# Fitting a minibinder to tubulin-specific chaperone A

The site on this target, tubulin-specific chaperone A from leotiomyceta, poses a mixed chemical problem. Basic and acidic side chains sit close together on its helices, while a nonpolar patch lies near its N terminus. A binder must accommodate both while holding its own fold.

Target sequence: MPSPSPLVIATGAVNRLLKEEASYHKELLAQEAEAKAQEEKIKSGQDDEDGNATYILKQHKMVVEQTRAVFKPLRDRINQAVEKLEDLVASEEKTGNASAEELANAKAALEKAKTEEI

Starting binder, 66 residues: SPSLEELQRAVIKLLAFVQQERARGASDAEIFRYIRTFAKEQGIDEKLFDELMDEEEARRSESESQ

Predicted structure:
Amino acid sequence: MPSPSPLVIATGAVNRLLKEEASYHKELLAQEAEAKAQEEKIKSGQDDEDGNATYILKQHKMVVEQTRAVFKPLRDRINQAVEKLEDLVASEEKTGNASAEELANAKAALEKAKTEEI
Amino acid sequence: SPSLEELQRAVIKLLAFVQQERARGASDAEIFRYIRTFAKEQGIDEKLFDELMDEEEARRSESESQ
Repeated sequence: MPSPSPLVIATGAVNRLLKEEASYHKELLAQEAEAKAQEEKIKSGQDDEDGNATYILKQHKMVVEQTRAVFKPLRDRINQAVEKLEDLVASEEKTGNASAEELANAKAALEKAKTEEI
Repeated sequence: SPSLEELQRAVIKLLAFVQQERARGASDAEIFRYIRTFAKEQGIDEKLFDELMDEEEARRSESESQ
């Protein structure tokens, strides 16, 4: 059974990392909404019956900051994966070894990475 | 430190667990966090681990199209 080509592996890596980034953005939005809702409860005077409201807000904010911290190293990994895939596409176009489908998938992944960067 | 073969077997087992969690309804973010935590707790180099994961996923995709 033949091993998958470096081109196919690198294509999957870019797509996986982009999906990971998108999932964390979605999660961050939900976490920020939860923190905002907790702040509004405190401001509205909904009583802190057992002294927990400020502690709960602190926990929400800590979770938000933990999620925010993932994006810089993740973007660095994405940029490295994109550079590697770009090099492989250029190489495969010279040699003509890759199938048209493999090259199309690789180019689609690169285009998605460029679009989602903005 | 584990051998390359031991890491490949660990990746296969992890992917099987991930498949179960997706069937149970786990979100993509939960899955990605689990994978990152697993590699970190095992002391596995994240770059090597990512490469092994991507290779195995590519192998499985080619099997499905055949």

The binder's second helix lies along target K19, E20, S23, Y24 and E27. Its third runs from target R77 and R16 toward I9 and P4. All structures and changes in binding described here are predicted, not measured. Each mutant is compared with the baseline, the best design so far, and replacement positions always refer to the binder.

## 1. Positions 46 and 59

E to L at position 46 and R to N at position 59 bring a large predicted loss. In the baseline, binder E46 forms a salt bridge with target R77, and binder R59 rests against target P4. Leucine cannot pair with a charge, and asparagine has less reach. Either could matter, but the mutant has no reliable placement to inspect.

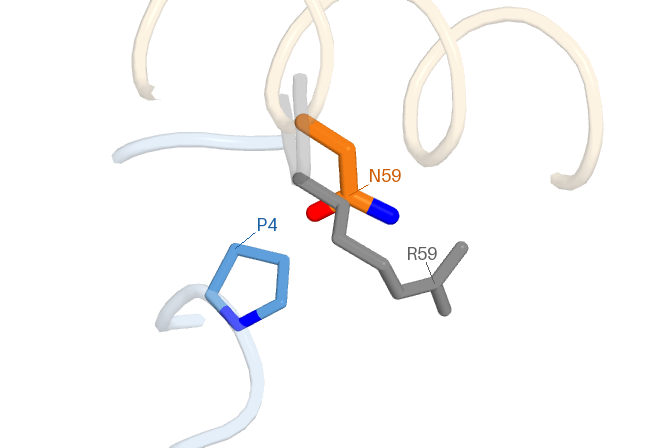
R to N at position 59 near target P4, overlaid on the baseline pose, with the old side chain gray, the new one orange and target residues blue. Here and below, any dashes link polar atoms that lie close in one sampled model; the discussion ignores those that don't recur across predictions.

## 2. Positions 55 and 65

With E to A at position 55 and S to L at position 65, computed binding is essentially unchanged. Binder E55 packs against target I9, whereas alanine only grazes I9 and P4. Position 65 makes no lasting contact in either form. The full glutamate side chain at 55 appears dispensable.

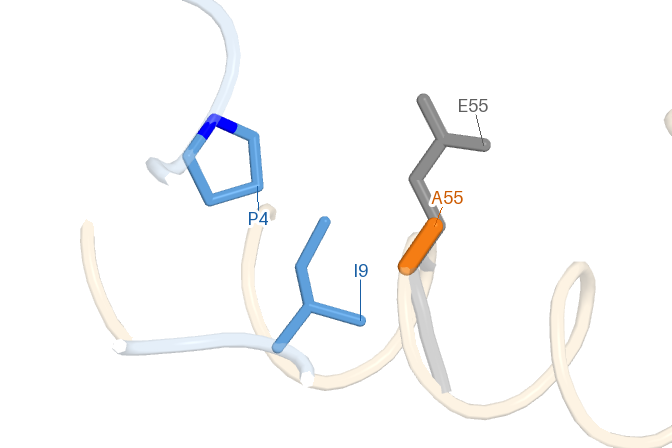
E to A at position 55, beside target P4 and I9.

## 3. Positions 33, 55 and 62

Combining R to K at position 33, E to V at position 55 and E to L at position 62 is expected to hurt. Lysine keeps the salt bridge to target E27 but loses arginine's packing on Y24 and hydrogen bond to T67. Valine and leucine still meet target I9 and P4, respectively. The lost contacts may contribute, though no replacement is tested alone.

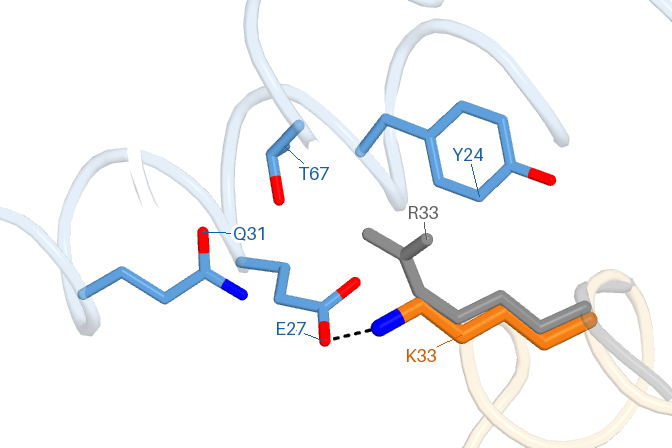
R to K at position 33, with target Y24, E27, Q31 and T67.

## 4. Positions 28 and 55

D to V at position 28 and E to Y at position 55 come out far behind in the prediction. No dependable pose emerges. Valine removes the carboxylate that pairs with target K19, and tyrosine puts a bulky ring where glutamate meets target I9. Lost charge pairing and crowding are both plausible causes.

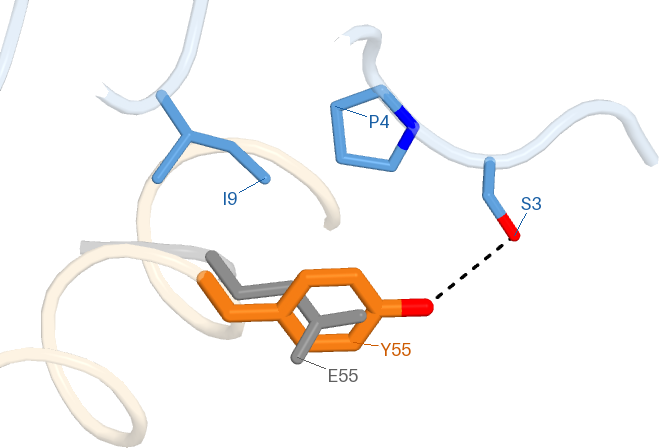
E to Y at position 55, near target S3, P4 and I9.

## 5. Positions 46 and 59

Computed binding goes down with E to Q at position 46 and R to K at position 59. Lysine preserves the packing on target P4, but neutral glutamine loses the salt bridge to target R77 and only brushes it. Together with mutant 1, this suggests that the charge at 46 matters, although both mutants also alter 59.

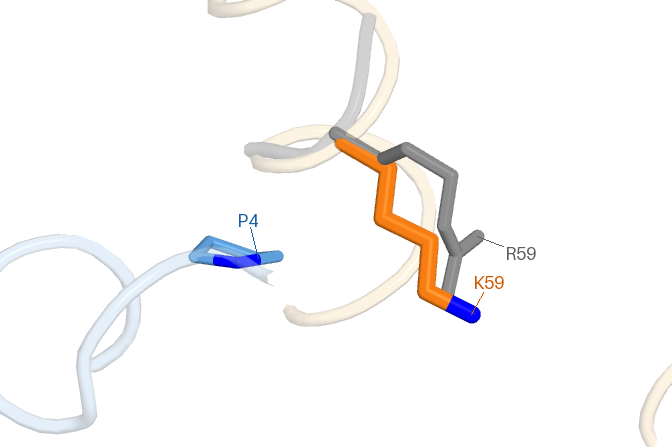
R to K at position 59, against target P4.

## 6. Positions 29 and 55

A to I at position 29 and E to V at position 55 are predicted to destabilize the complex. Isoleucine adds target Y24 to alanine's contacts with S23 and E27, and valine stays on target I9, so the contacts do not explain the loss. Valine, also present in mutant 3, is a suspect: its branched side chain suits a helix less well than glutamate or alanine.

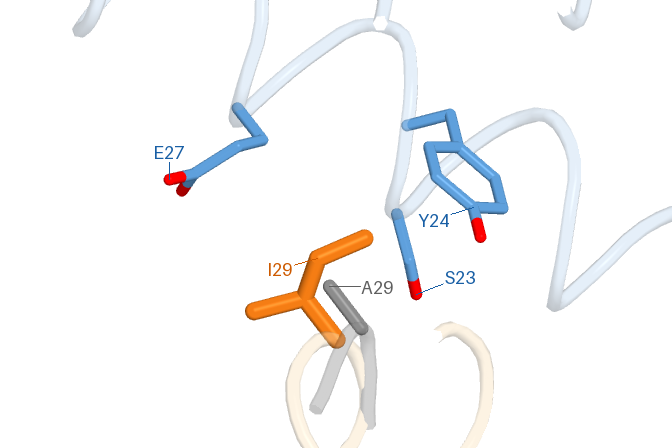
A to I at position 29, with target S23, Y24 and E27.

## 7. Positions 62 and 66

E to Q at position 62 and Q to M at position 66 leave the prediction about level. Glutamine still packs on target P4 and removes a like-charge approach to target E102, while position 66 stays off the interface. That repulsion seems to cost little.

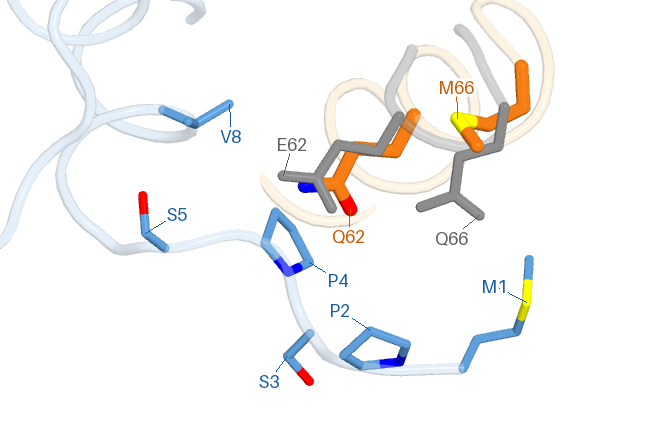
E to Q at position 62 and Q to M at position 66, with target M1, P2, S3, P4, S5 and V8.

## 8. Positions 29, 62 and 66

A to Q at position 29, E to W at position 62 and Q to R at position 66 give a predicted loss. Tryptophan reaches target P2 as well as P4, and arginine finds no steady partner. Glutamine keeps target E27 but leaves S23. Binder F32 also loses target Y24, and binder R33 its hydrogen bond to T67, suggesting that the second helix sits less snugly.

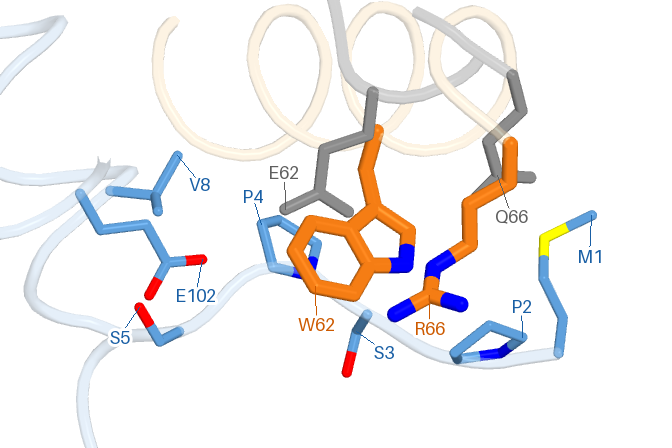
E to W at position 62 and Q to R at position 66, with target M1 through S5, V8 and E102.

## 9. Positions 54, 59 and 62

D to F at position 54, R to W at position 59 and E to F at position 62 are expected to hurt greatly. The model cannot place this mutant with confidence. Binder D54 normally touches target A13 and pairs with R16, a salt bridge phenylalanine cannot make. The other new rings may crowd target P4, which both original residues contact.

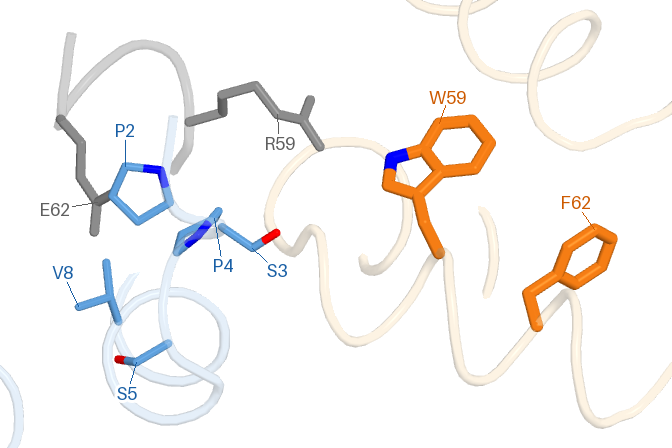
E to F at position 62 and R to W at position 59, overlaid on the baseline pose near target P2 through S5 and V8.

## 10. Positions 29, 32 and 62

With A to Q at position 29, F to Y at position 32 and E to P at position 62, computed binding drops sharply. The pose becomes uncertain. Binder F32 ordinarily nestles among target K19, E20, S23 and Y24, where an added hydroxyl may not fit. Proline could disrupt the third helix, and glutamine at 29 recurs from mutant 8, leaving the cause unresolved.

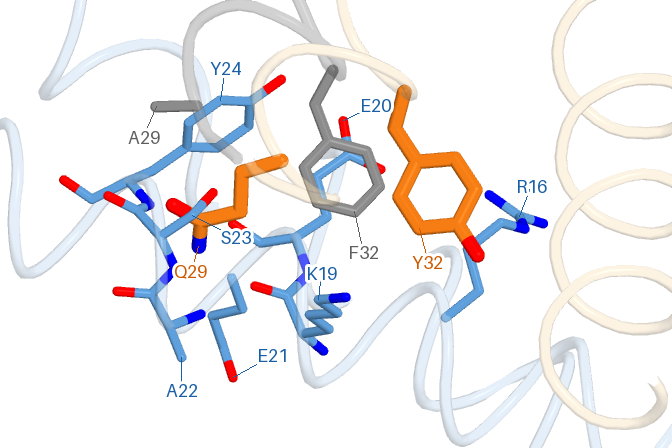
F to Y at position 32 and A to Q at position 29, overlaid on the baseline pose near target R16 and K19 through Y24.

## 11. Positions 27, 29 and 33

S to E at position 27, A to I at position 29 and R to K at position 33 come out ahead in the prediction. Isoleucine spans target S23, Y24 and E27. Lysine gives up target T67 but packs on Y24 and E27 and keeps the salt bridge. Binder D28 gains packing on target K19, while binder F32 loses Y24. The binder's new E27, in a loop, has no steady target contact.

Both I29 and K33 appear earlier in losing mutants containing V55, which adds to the suspicion of that valine without proving it. All three replacements enter the baseline.

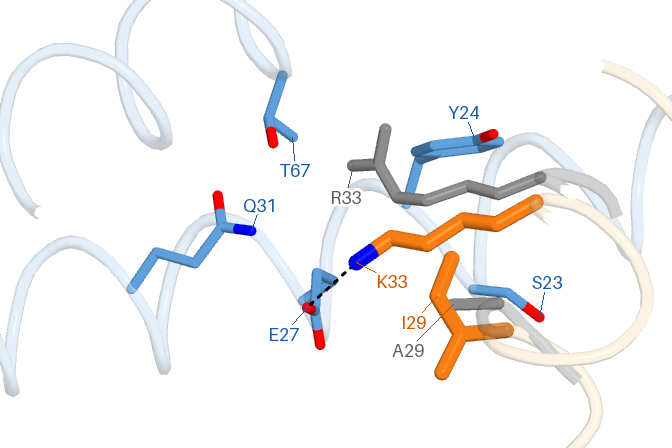
R to K at position 33 and A to I at position 29, with target S23, Y24, E27, Q31 and T67.

## 12. Positions 7 and 40

L to I at position 7 and K to A at position 40 make no clear difference to predicted binding. Neither position engages the target. Binder M53 picks up target R16, and binder E62 no longer approaches target E102, but the baseline stands.

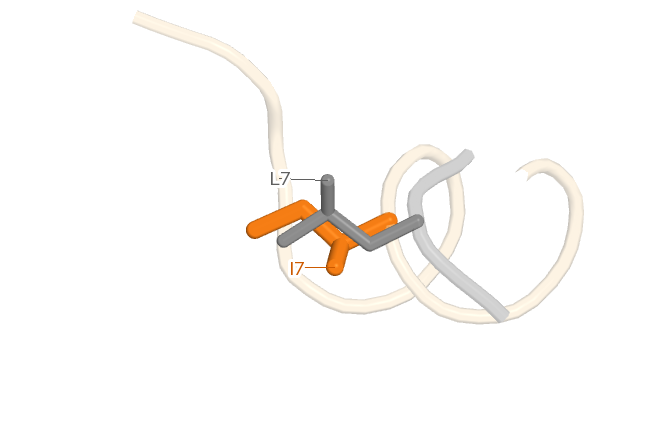
L to I at position 7, with no target residue close enough to draw.

## 13. Positions 36, 54 and 58

R to M at position 36, D to N at position 54 and A to H at position 58 are predicted to destabilize the complex severely. The binder adopts another pose, with none of these positions in steady contact. Salt bridges from binder R36 to target E20 and binder D54 to target R16 disappear. Histidine may also be too large where alanine fits against target P4 and I9.

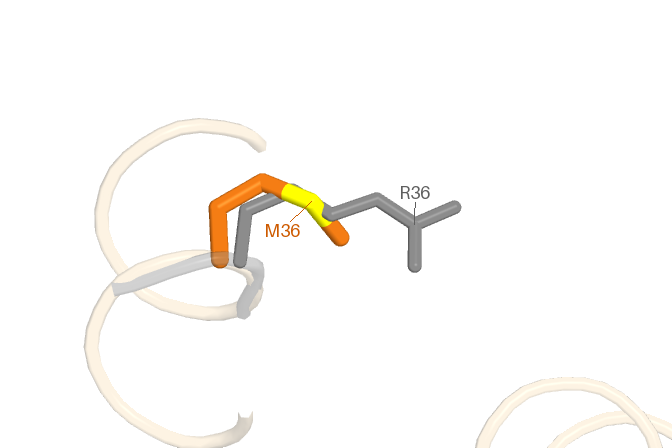
R to M at position 36, with the old binder overlaid on the new pose and no target residue close enough to draw.

## 14. Positions 44 and 47

I to A at position 44 and K to E at position 47 are expected to help. Neither original residue holds a target contact. Glutamate now lightly touches target R77 and Q80, and binder M53 packs on target R16. No new salt bridge appears, but reversing the charge near R77 plausibly improves the electrostatics. Alanine could contribute indirectly through its loop. Both replacements join the baseline.

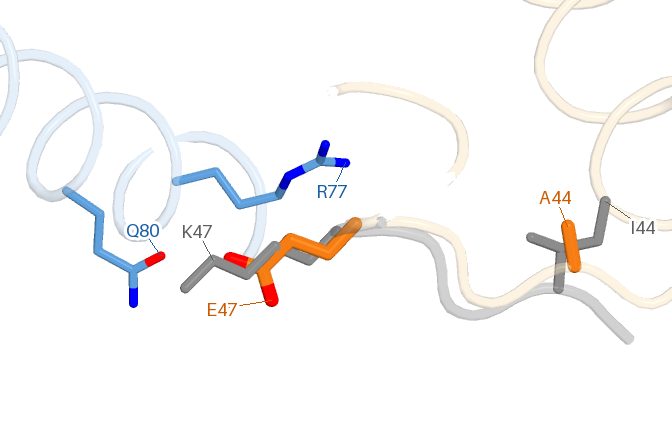
K to E at position 47 and I to A at position 44, with target R77 and Q80.

## 15. Positions 53 and 66

Computed binding holds roughly steady with M to L at position 53 and Q to T at position 66. Leucine packs on target R16 as methionine does, suggesting that either nonpolar side chain serves. Position 66 again has no steady contact, and the baseline is kept.

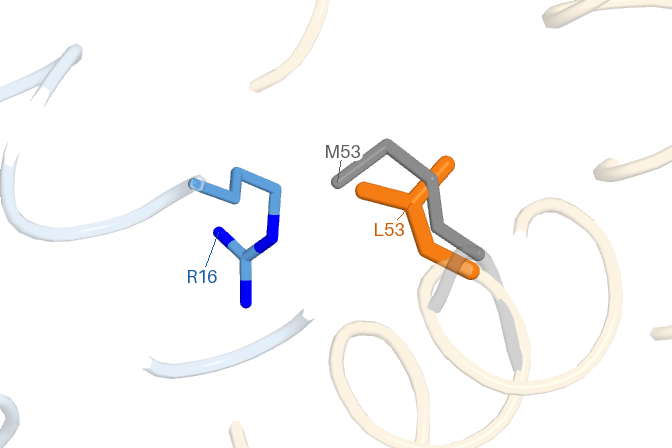
M to L at position 53, against target R16.

## 16. Positions 33, 50 and 55

K to T at position 33, D to W at position 50 and E to K at position 55 produce a large predicted loss. Threonine loses the salt bridge to target E27. Tryptophan still packs on target R16 but forfeits aspartate's bridges to R16 and R77, and binder M53 also leaves R16. Lysine touches target P4 alongside I9. New contacts, binder F32 to target R16, R36 to Y24 and A58 to V8, apparently cannot offset the missing charge pairs.

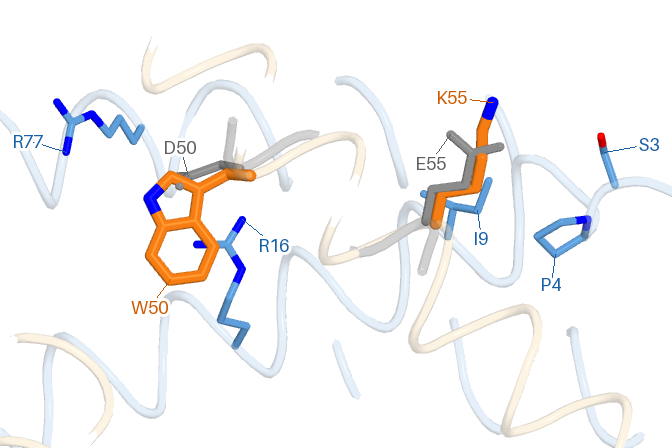
E to K at position 55 and D to W at position 50, with target S3, P4, I9, R16 and R77.

## What this target wants from a binder

The best design is mutant 14, which includes the replacements from mutant 11. It comes out far ahead of the start in the prediction, with a confidently modelled interface.

Final binder: SPSLEELQRAVIKLLAFVQQERARGAEDIEIFKYIRTFAKEQGADEELFDELMDEEEARRSESESQ

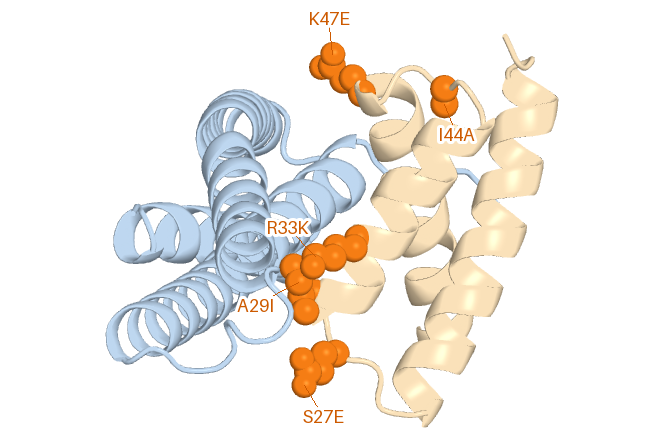
The whole final complex, target pale blue and binder pale orange, with side chains that differ from the start as orange spheres.

The predictions favor acidic binder residues at 46, 50 and 54, facing target R16 and R77, with glutamate nearby at 47. They also favor keeping binder D28 opposite target K19, R36 opposite E20, and a positive side chain at 33 opposite E27.

For packing, the favored design sets binder I29 and F32 around target S23, methionine or leucine at 53 against R16, and small A58 against P4 and I9. Binder E55 and R59 complete that patch, while 62 tolerates glutamine and the tail accepts several replacements.

Avoid removing the salt bridges: every mutant that does so fares worse in the prediction. Be wary also of valine at 55, glutamine at 29, proline in the third helix and bulky rings near the target's N terminus. Because replacements always come in groups, these preferences for individual positions remain inferences.